# Tuning a minibinder against a Verrucomicrobium CARDB domain-containing protein

Target sequence: MATSDTLLRWRIPLTLLVCAISIFAFLRRPDTTPVDFAVELRLSSTSVSPGQVVVPELELRNAGTNAARHRETTIRLYINGERWLEEPLHLPEPGRTETLTRGAGWSAPAPGSYEFRLVVDEAKRLHDTNRGNNSVTQTVTVTAPGQ

Starting minibinder: MSKRFRDLFEKFTKKKLTKKDIVDLFSKLDSSEEIQEATQLVKDVLEIQLKDEPEDDTWIDEIFLELPGGTGRVILKYYKGQATVNFIIERDDE

Predicted structure:
């Protein structure tokens, strides 16, 4: 009795497992729906002194005509190659824009040139037909006071 | 910064900040400057009110609000004594 029941119980889970694997593989097929997501970066200032704050406003717009099948993407802001922000954002429907503002902003450290690079879908999980608008770069110049 | 936000900061250091307080605050913002001040205020208050929480816990909350022409979300994160406050607005392009 116990041996027979054990074998039957194994066969039922294996059948469900095979079905789940098949469904999972089907659902994980690459999404070839063409989309076009554009980013914009607005900075409160591009010329500051040390200790002053630059507040970035990050914009993600659906510039295409199709909705993505994925619900979320990752948006990243790098400052001189160092990741300053990484957030999941919902992928907006066509004709909609999602804007993110972060409270503290970026406090300018030493004088110098700081490259702010905003990028969406860096892992290239979407079939984005225009990757030229998936990133934007702006430079902030930090200058010592009294010059 | 502004007198309005300094007065609000003093108020919220004396009483626990609630989700209703955050909705009320972010629903009345008219400019990018006010958004910056409000997110900074909430960040500062959370860092005061949560400083006794266990250090190894990550605390996250998401607050939804309706805005003219769209929707808003306030995302609160707290980890190792630092609060992060993000305000996300979705609006129609037209």
């Amino acid at each position: 009795m116990a041996t027979s029941d054990t074998l039957l119980r194994w066969r039922i889970p294996l059948t469900l497992l095979v079905c789940a694997i098949s469904i999972f593989a089907f659902l994980r097929r690459p999404d070839t729906t063409p989309v076009d997501f554009a980013v914009e970066l607005r900075l409160s200032s591009t010329s500051v002194s040390p200790g002053q704050v630059v507040v970035p406003e990050l914009e993600l717009r659906n510039a295409g005509t199709n909705a993505a099948r994925h619900r979320e993407t990752t948006i990243r802001l790098y400052i001189n190659g160092e990741r300053w922000l990484e957030e999941p954002l919902h992928l907006p429907e066509p004709g909609r824009t999602e804007t993110l503002t972060r409270g503290a902003g970026w406090s300018a450290p030493a004088p110098g040139s700081y490259e702010f690079r905003l990028v969406v879908d860096e892992a290239k999980r979407l079939h984005d037909t225009n990757r030229g608008n998936n990133s934007v770069t702006q430079t902030v110049t930090v200058t010592a006071p009294g010059q | 910064m502004s007198k309005r936000f300094r007065d609000l900061f003093e108020k919220f250091t004396k009483k626990k900040l609630t989700k209703k307080d955050i909705v009320d605050l972010f629903s009345k913002l008219d400019s990018s400057e006010e958004i910056q001040e409000a997110t900074q205020l909430v960040k500062d208050v959370l860092e005061i009110q949560l400083k006794d929480e266990p250090e190894d816990d990550t605390w996250i909350d998401e607050i939804f609000l309706e805005l003219p022409g769209g929707t808003g979300r306030v995302i609160l994160k707290y980890y190792k004594g630092q609060a992060t406050v993000n305000f996300i607005i979705e609006r129609d392009d037209e």

The target comes from an unclassified Verrucomicrobium, and the sequence may represent just one domain. All structures and binding effects here are computed, and none has been measured.

The binder's third strand, with the loop after it, pairs backbone to backbone with the target from Gly95 to Gly103. Its second strand offers Arg73 and Lys77 to the target's Glu98 and Glu87, while its third helix rests on the target's Val55, Thr101, Gly103 and Ala104. Each trial alters the parent sequence, meaning the best design so far.

## Trial 1: N86D

With N86D, the binder is predicted to bind more tightly. Asn86 hydrogen-bonds to the target's Glu87 and touches Leu100, whereas Asp86 forms a salt bridge with the target's Arg102. That attraction seems to outweigh both the nearby negative charge of Glu87 and a lost hydrogen bond from binder Arg73 to target His90. This variant becomes the parent sequence.

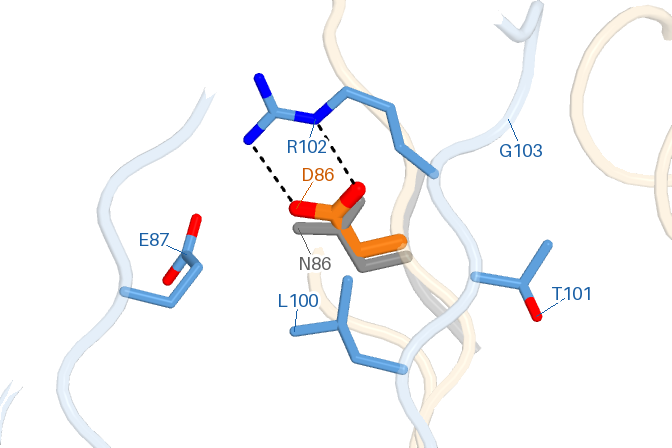
N86D beside the target's Glu87, Leu100 and Arg102, with the old side chain gray, the new one orange and target residues blue. Here and below, any dashes link polar atoms that lie close in one sampled model; only those that persist from model to model count as bonds in the text.

## Trial 2: D86A/I88Y/D93E

Predicted affinity decreases sharply with D86A/I88Y/D93E, and no reliable binding arrangement emerges. Alanine cannot keep the bridge to target Arg102, tyrosine may crowd target Leu100, and glutamate lengthens a side chain that sits against target Gly95 and Arg96. Any could be responsible.

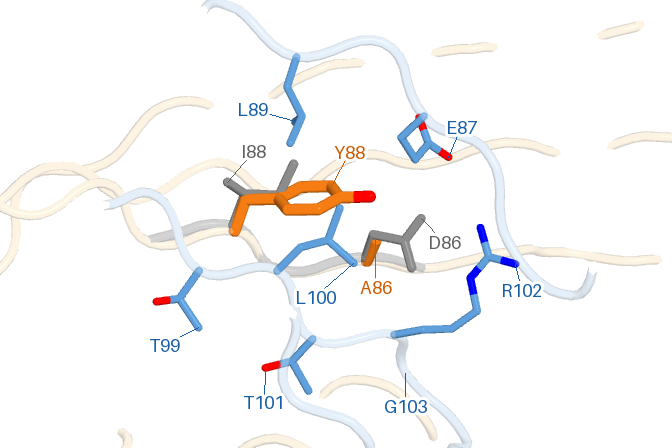
I88Y and D86A laid onto the parent's pose, near target Leu89, Leu100 and Arg102.

## Trial 3: L17K/D61L/V85Q

L17K/D61L/V85Q is a far poorer predicted binder, with its placement uncertain. Binder Leu17 and Asp61 have no stable target contacts, and Val85 bonds to target Gly103 through its backbone, so the contacts offer little explanation.

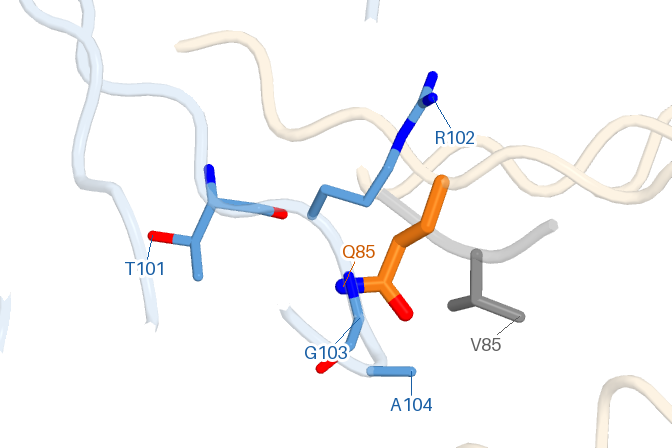
V85Q overlaid on the parent's pose, beside target Arg102 and Gly103.

## Trial 4: Q36M/D61E/V85G

Q36M/D61E/V85G is predicted to diminish binding greatly and yields no dependable pose. The replacements alter Gln36, which rests on target Val55, and put flexible glycine where the strand pairs with target Gly103, perhaps loosening it.

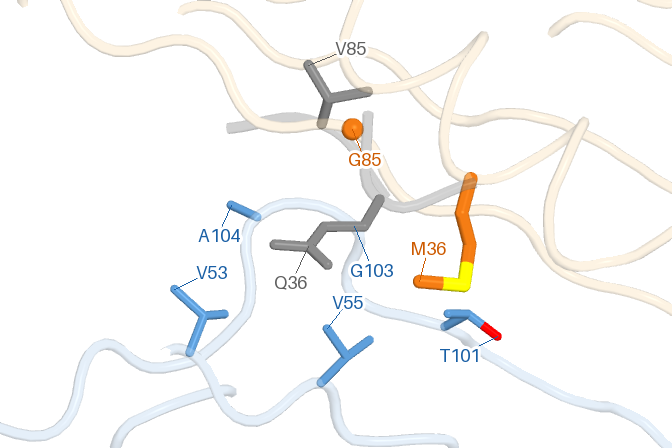
Q36M and V85G with target Val55 and Gly103.

## Trial 5: K16R/D86N

The K16R/D86N variant is predicted to bind more weakly. Neither Lys16 nor Arg16 engages the target consistently. Asn86 hydrogen-bonds to target Glu87 and Arg102 but gives up the salt bridge, which agrees with the first trial in suggesting that charge matters here.

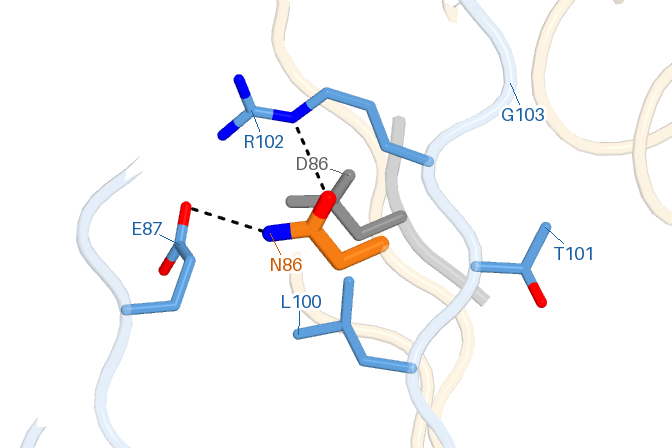
D86N near target Glu87, Leu100 and Arg102.

## Trial 6: T18F/L76E/D92E

For T18F/L76E/D92E, predicted affinity decreases steeply and the docking becomes uncertain. Of the three original residues, only Asp92 has a lasting contact, a salt bridge to target Arg96. Glutamate preserves that charge, so the cause may instead be a binder fold disturbed by the other replacements.

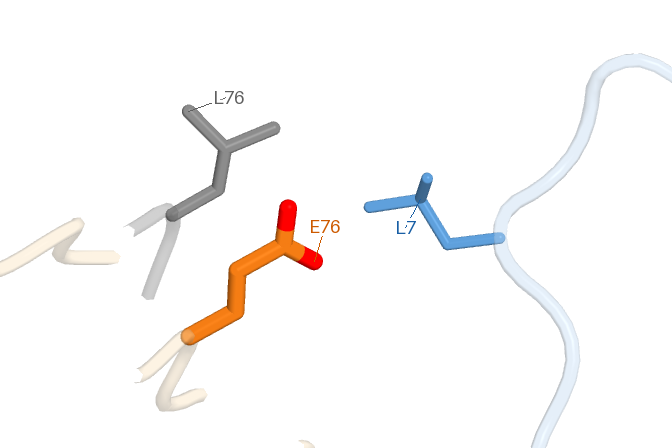
L76E superimposed on the parent's pose, with target Leu7.

## Trial 7: I75L/D86S

I75L/D86S gives a poorer predicted binder. Leu75 just grazes target Glu87, and Ser86 touches target Leu100 instead of bridging to Arg102. New hydrogen bonds, from binder Gln36 to the target's Gly103 backbone and from binder Arg73 to target His90, apparently fail to compensate.

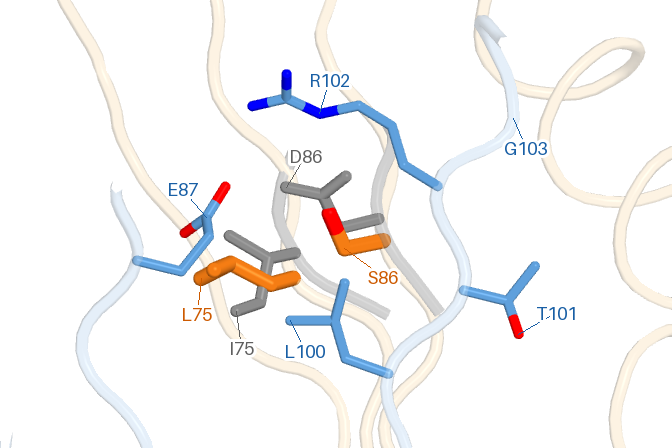
D86S and I75L with target Glu87, Leu100 and Arg102.

## Trial 8: K19D

K19D alone is predicted to weaken binding drastically, leaving no credible pose. Lys19, in the binder's second helix, makes no persistent target contact, so the interface does not explain this. Reversing its charge might unsettle the binder itself.

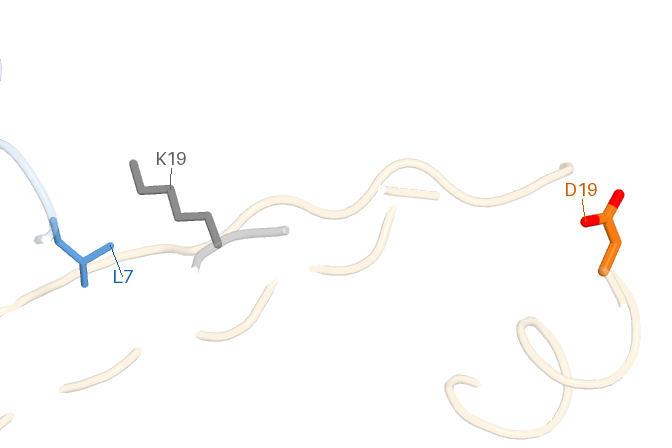
K19D placed on the parent's pose, with target Leu7.

## Trial 9: I35L/E90H/R91S

Predicted affinity decreases with I35L/E90H/R91S, and the binder shifts. His90 of the binder trades Glu90's salt bridge to target Arg96 for a hydrogen bond to target Glu98. Residue 91 pairs with target Thr99 rather than Thr97, and residue 35 moves from target Thr101 to Gly103. The strand seems to have slipped into a less favorable alignment.

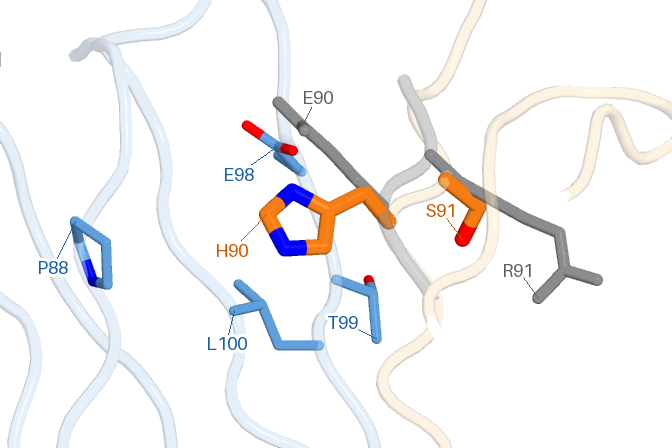
E90H and R91S near target Glu98, Thr99 and Leu100, with the old binder laid onto the new pose.

## Trial 10: V85S/D86L/I88L

V85S/D86L/I88L is predicted to bind much more weakly and cannot be placed reliably. Leu86 has no charge to offer target Arg102. Losing the β-branched Val85 and Ile88, shapes that favor strands, may add to the cost.

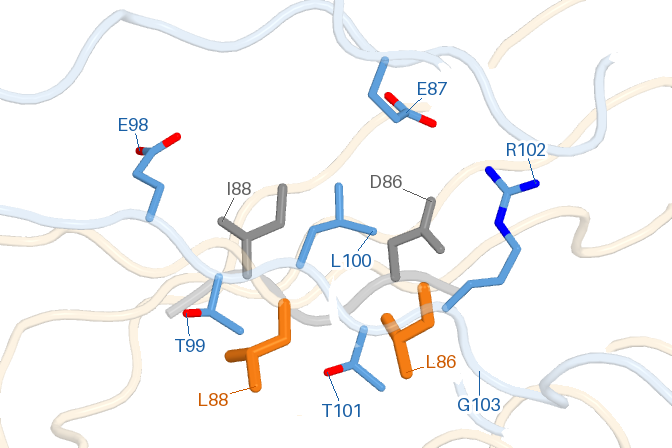
D86L and I88L overlaid on the parent's pose, near target Leu100 and Arg102.

## Trial 11: V85P/R91L

V85P/R91L makes a much poorer predicted binder, without a trustworthy pose. The original residues pair with the backbones of target Gly103 and Thr97. Proline lacks an amide hydrogen and distorts strands, making it a plausible, though untested, culprit.

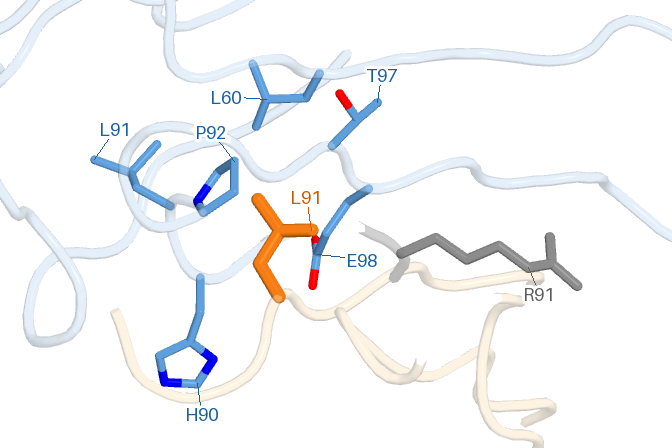
R91L superimposed on the parent's pose, near target Pro92 and Thr97.

## Trial 12: Q36A/T39M/I88M

A large decrease in predicted affinity follows Q36A/T39M/I88M, and the complex is poorly defined. Three packing contacts change together: those with target Val55, Gly103 and Leu100, respectively. Alanine may be too short for the first, and methionine too long for the others.

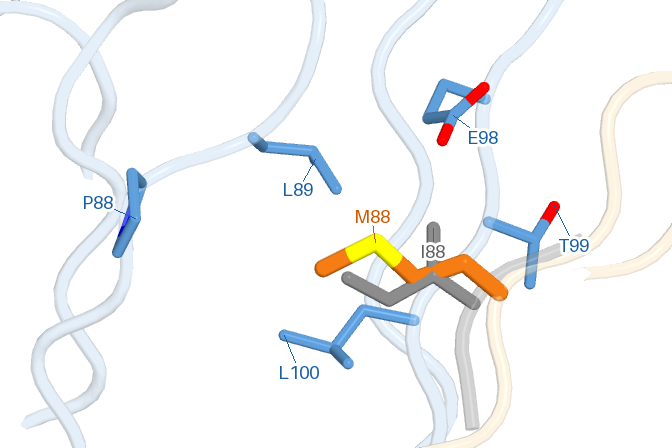
I88M beside target Leu89, Glu98 and Leu100.

## Trial 13: K77R/D86L/R91E

K77R/D86L/R91E is predicted to diminish binding severely, with no convincing docking. Arg77 keeps the charge that pairs with target Glu87, but Leu86 cannot bridge to target Arg102, and Glu91 reverses a charge on the pairing strand. Their effects cannot be separated.

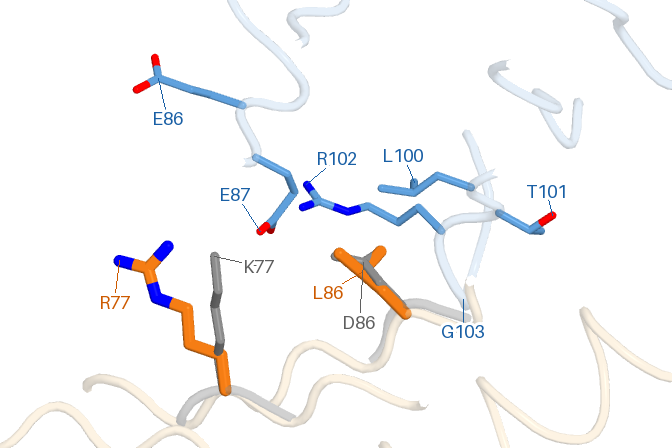
D86L and K77R laid onto the parent's pose, near target Glu87 and Arg102.

## Trial 14: T39I/D86V

With T39I/D86V, the design is predicted to bind far more weakly, and its orientation is unresolved. Valine suits a strand but removes the charge facing target Arg102, while isoleucine adds bulk where Thr39 meets target Gly103.

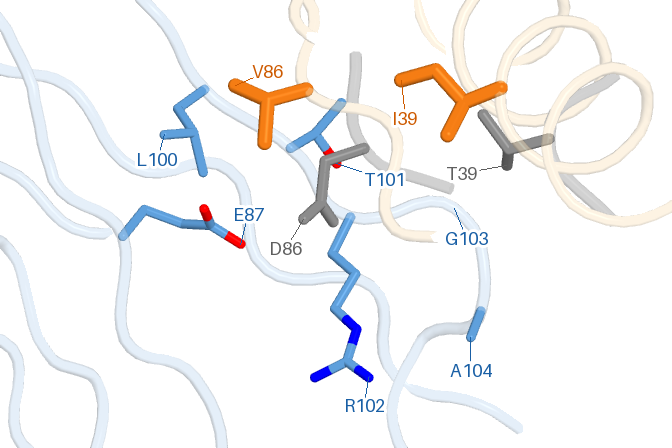
D86V and T39I with target Arg102, Gly103 and Ala104.

## Trial 15: R73Y/D86E

Predicted affinity decreases greatly for R73Y/D86E, again without a reliable pose. Tyrosine cannot reproduce Arg73's salt bridge to target Glu98. Glu86 stays negative, but its longer reach might fit less well between target Arg102 and Glu87.

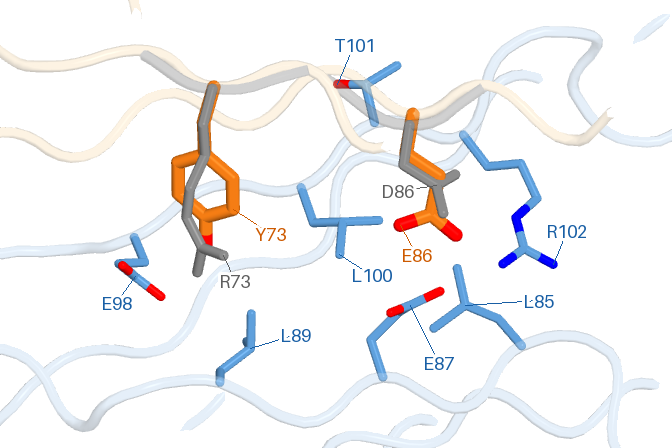
D86E and R73Y overlaid on the parent's pose, near target Glu87, Glu98 and Arg102.

## Trial 16: K16H/V85Y/I89N

K16H/V85Y/I89N is a far poorer predicted binder whose position remains unclear. Lys16 has no regular target partner, and Val85 and Ile89 bond to target Gly103 and Thr99 through their backbones, so no lost side-chain contact accounts for the result.

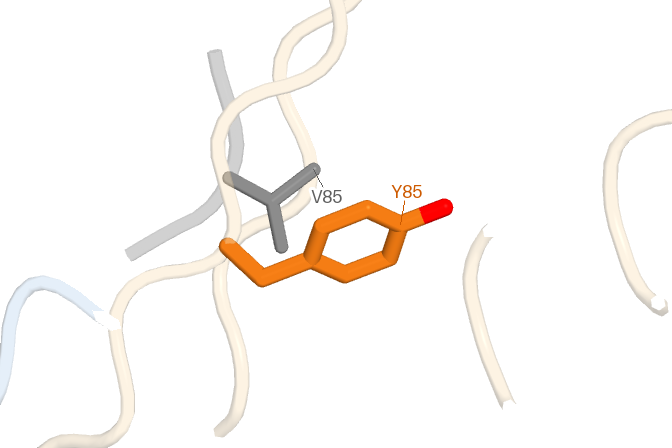
V85Y, with no target residue close enough to be drawn.

## Trial 17: R91T/D93N

R91T/D93N is predicted to boost binding greatly. Thr91 keeps the backbone pairing with target Thr97, and its β-branched shape may steady the strand. Asn93 retains Asp93's contacts with target Gly95, Arg96 and Thr97. It also packs against target Arg61 and hydrogen-bonds to the backbone of target Asn62, plausibly because an amide can donate a hydrogen bond where a carboxylate cannot. Binder Arg73 regains its bond to target His90. Either replacement may drive the gain, and both enter the parent sequence.

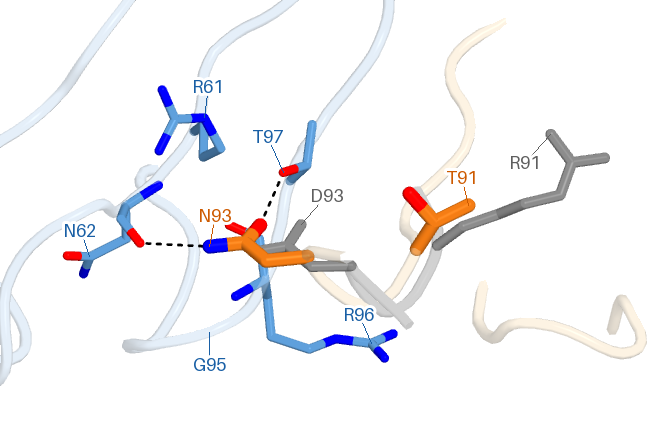
D93N and R91T with target Arg61, Asn62, Gly95, Arg96 and Thr97.

## Trial 18: T39S/Y79R/I89K

Predicted affinity increases with T39S/Y79R/I89K. Ser39 still touches target Gly103 but loses the hydrogen bond that Thr39 makes to its backbone. Lys89 preserves the pairing with target Thr99, and position 79 has no lasting contact before or after. The contacts do not explain the gain, but all three replacements are kept.

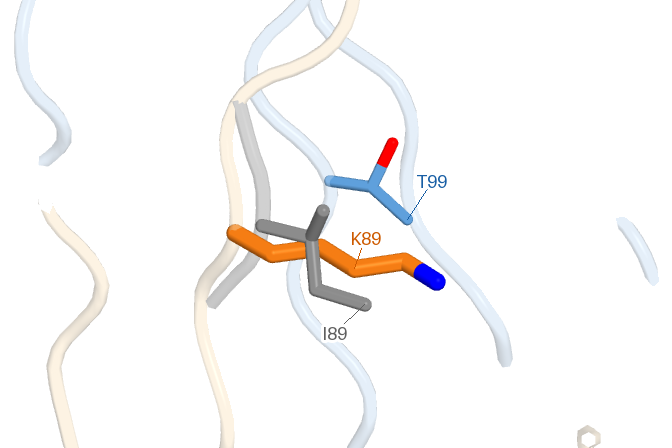
I89K beside target Thr99.

## The resulting design

The best design carries T39S/Y79R/N86D/I89K/R91T/D93N. Its interface is modelled with confidence, and it is predicted to bind much more tightly than the starting minibinder.

Final sequence: MSKRFRDLFEKFTKKKLTKKDIVDLFSKLDSSEEIQEASQLVKDVLEIQLKDEPEDDTWIDEIFLELPGGTGRVILKYRKGQATVDFIKETDNE

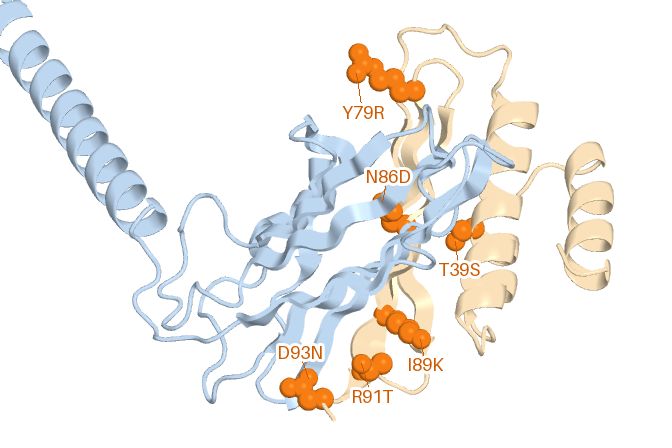
The whole final complex, with the target pale blue, the binder pale orange and side chains that differ from the start as orange spheres.

## What this target wants from a binder

The predictions favor a strand that pairs binder residues 87, 89, 91 and 93 with the target's Thr101, Thr99, Thr97 and Gly95. Along it, aspartate at binder position 86, facing target Arg102, has the clearest support. Ile88 supplies hydrophobic packing on target Leu89 and Leu100, and the acidic Glu90 and Asp92 meet target Arg96. Thr91 and Asn93 are favored as a pair.

Beside the strand, the best model keeps binder Lys77 against target Glu87, binder Arg73 against target His90, and a small residue at binder position 39 against target Gly103.

The predictions argue against losing the charge at binder position 86 or placing aspartate at 19. More tentatively, since these were tried only in combination, they discourage replacing the binder's Val85 or Ile88, adding bulk at 39, or making changes that shift the strand's alignment.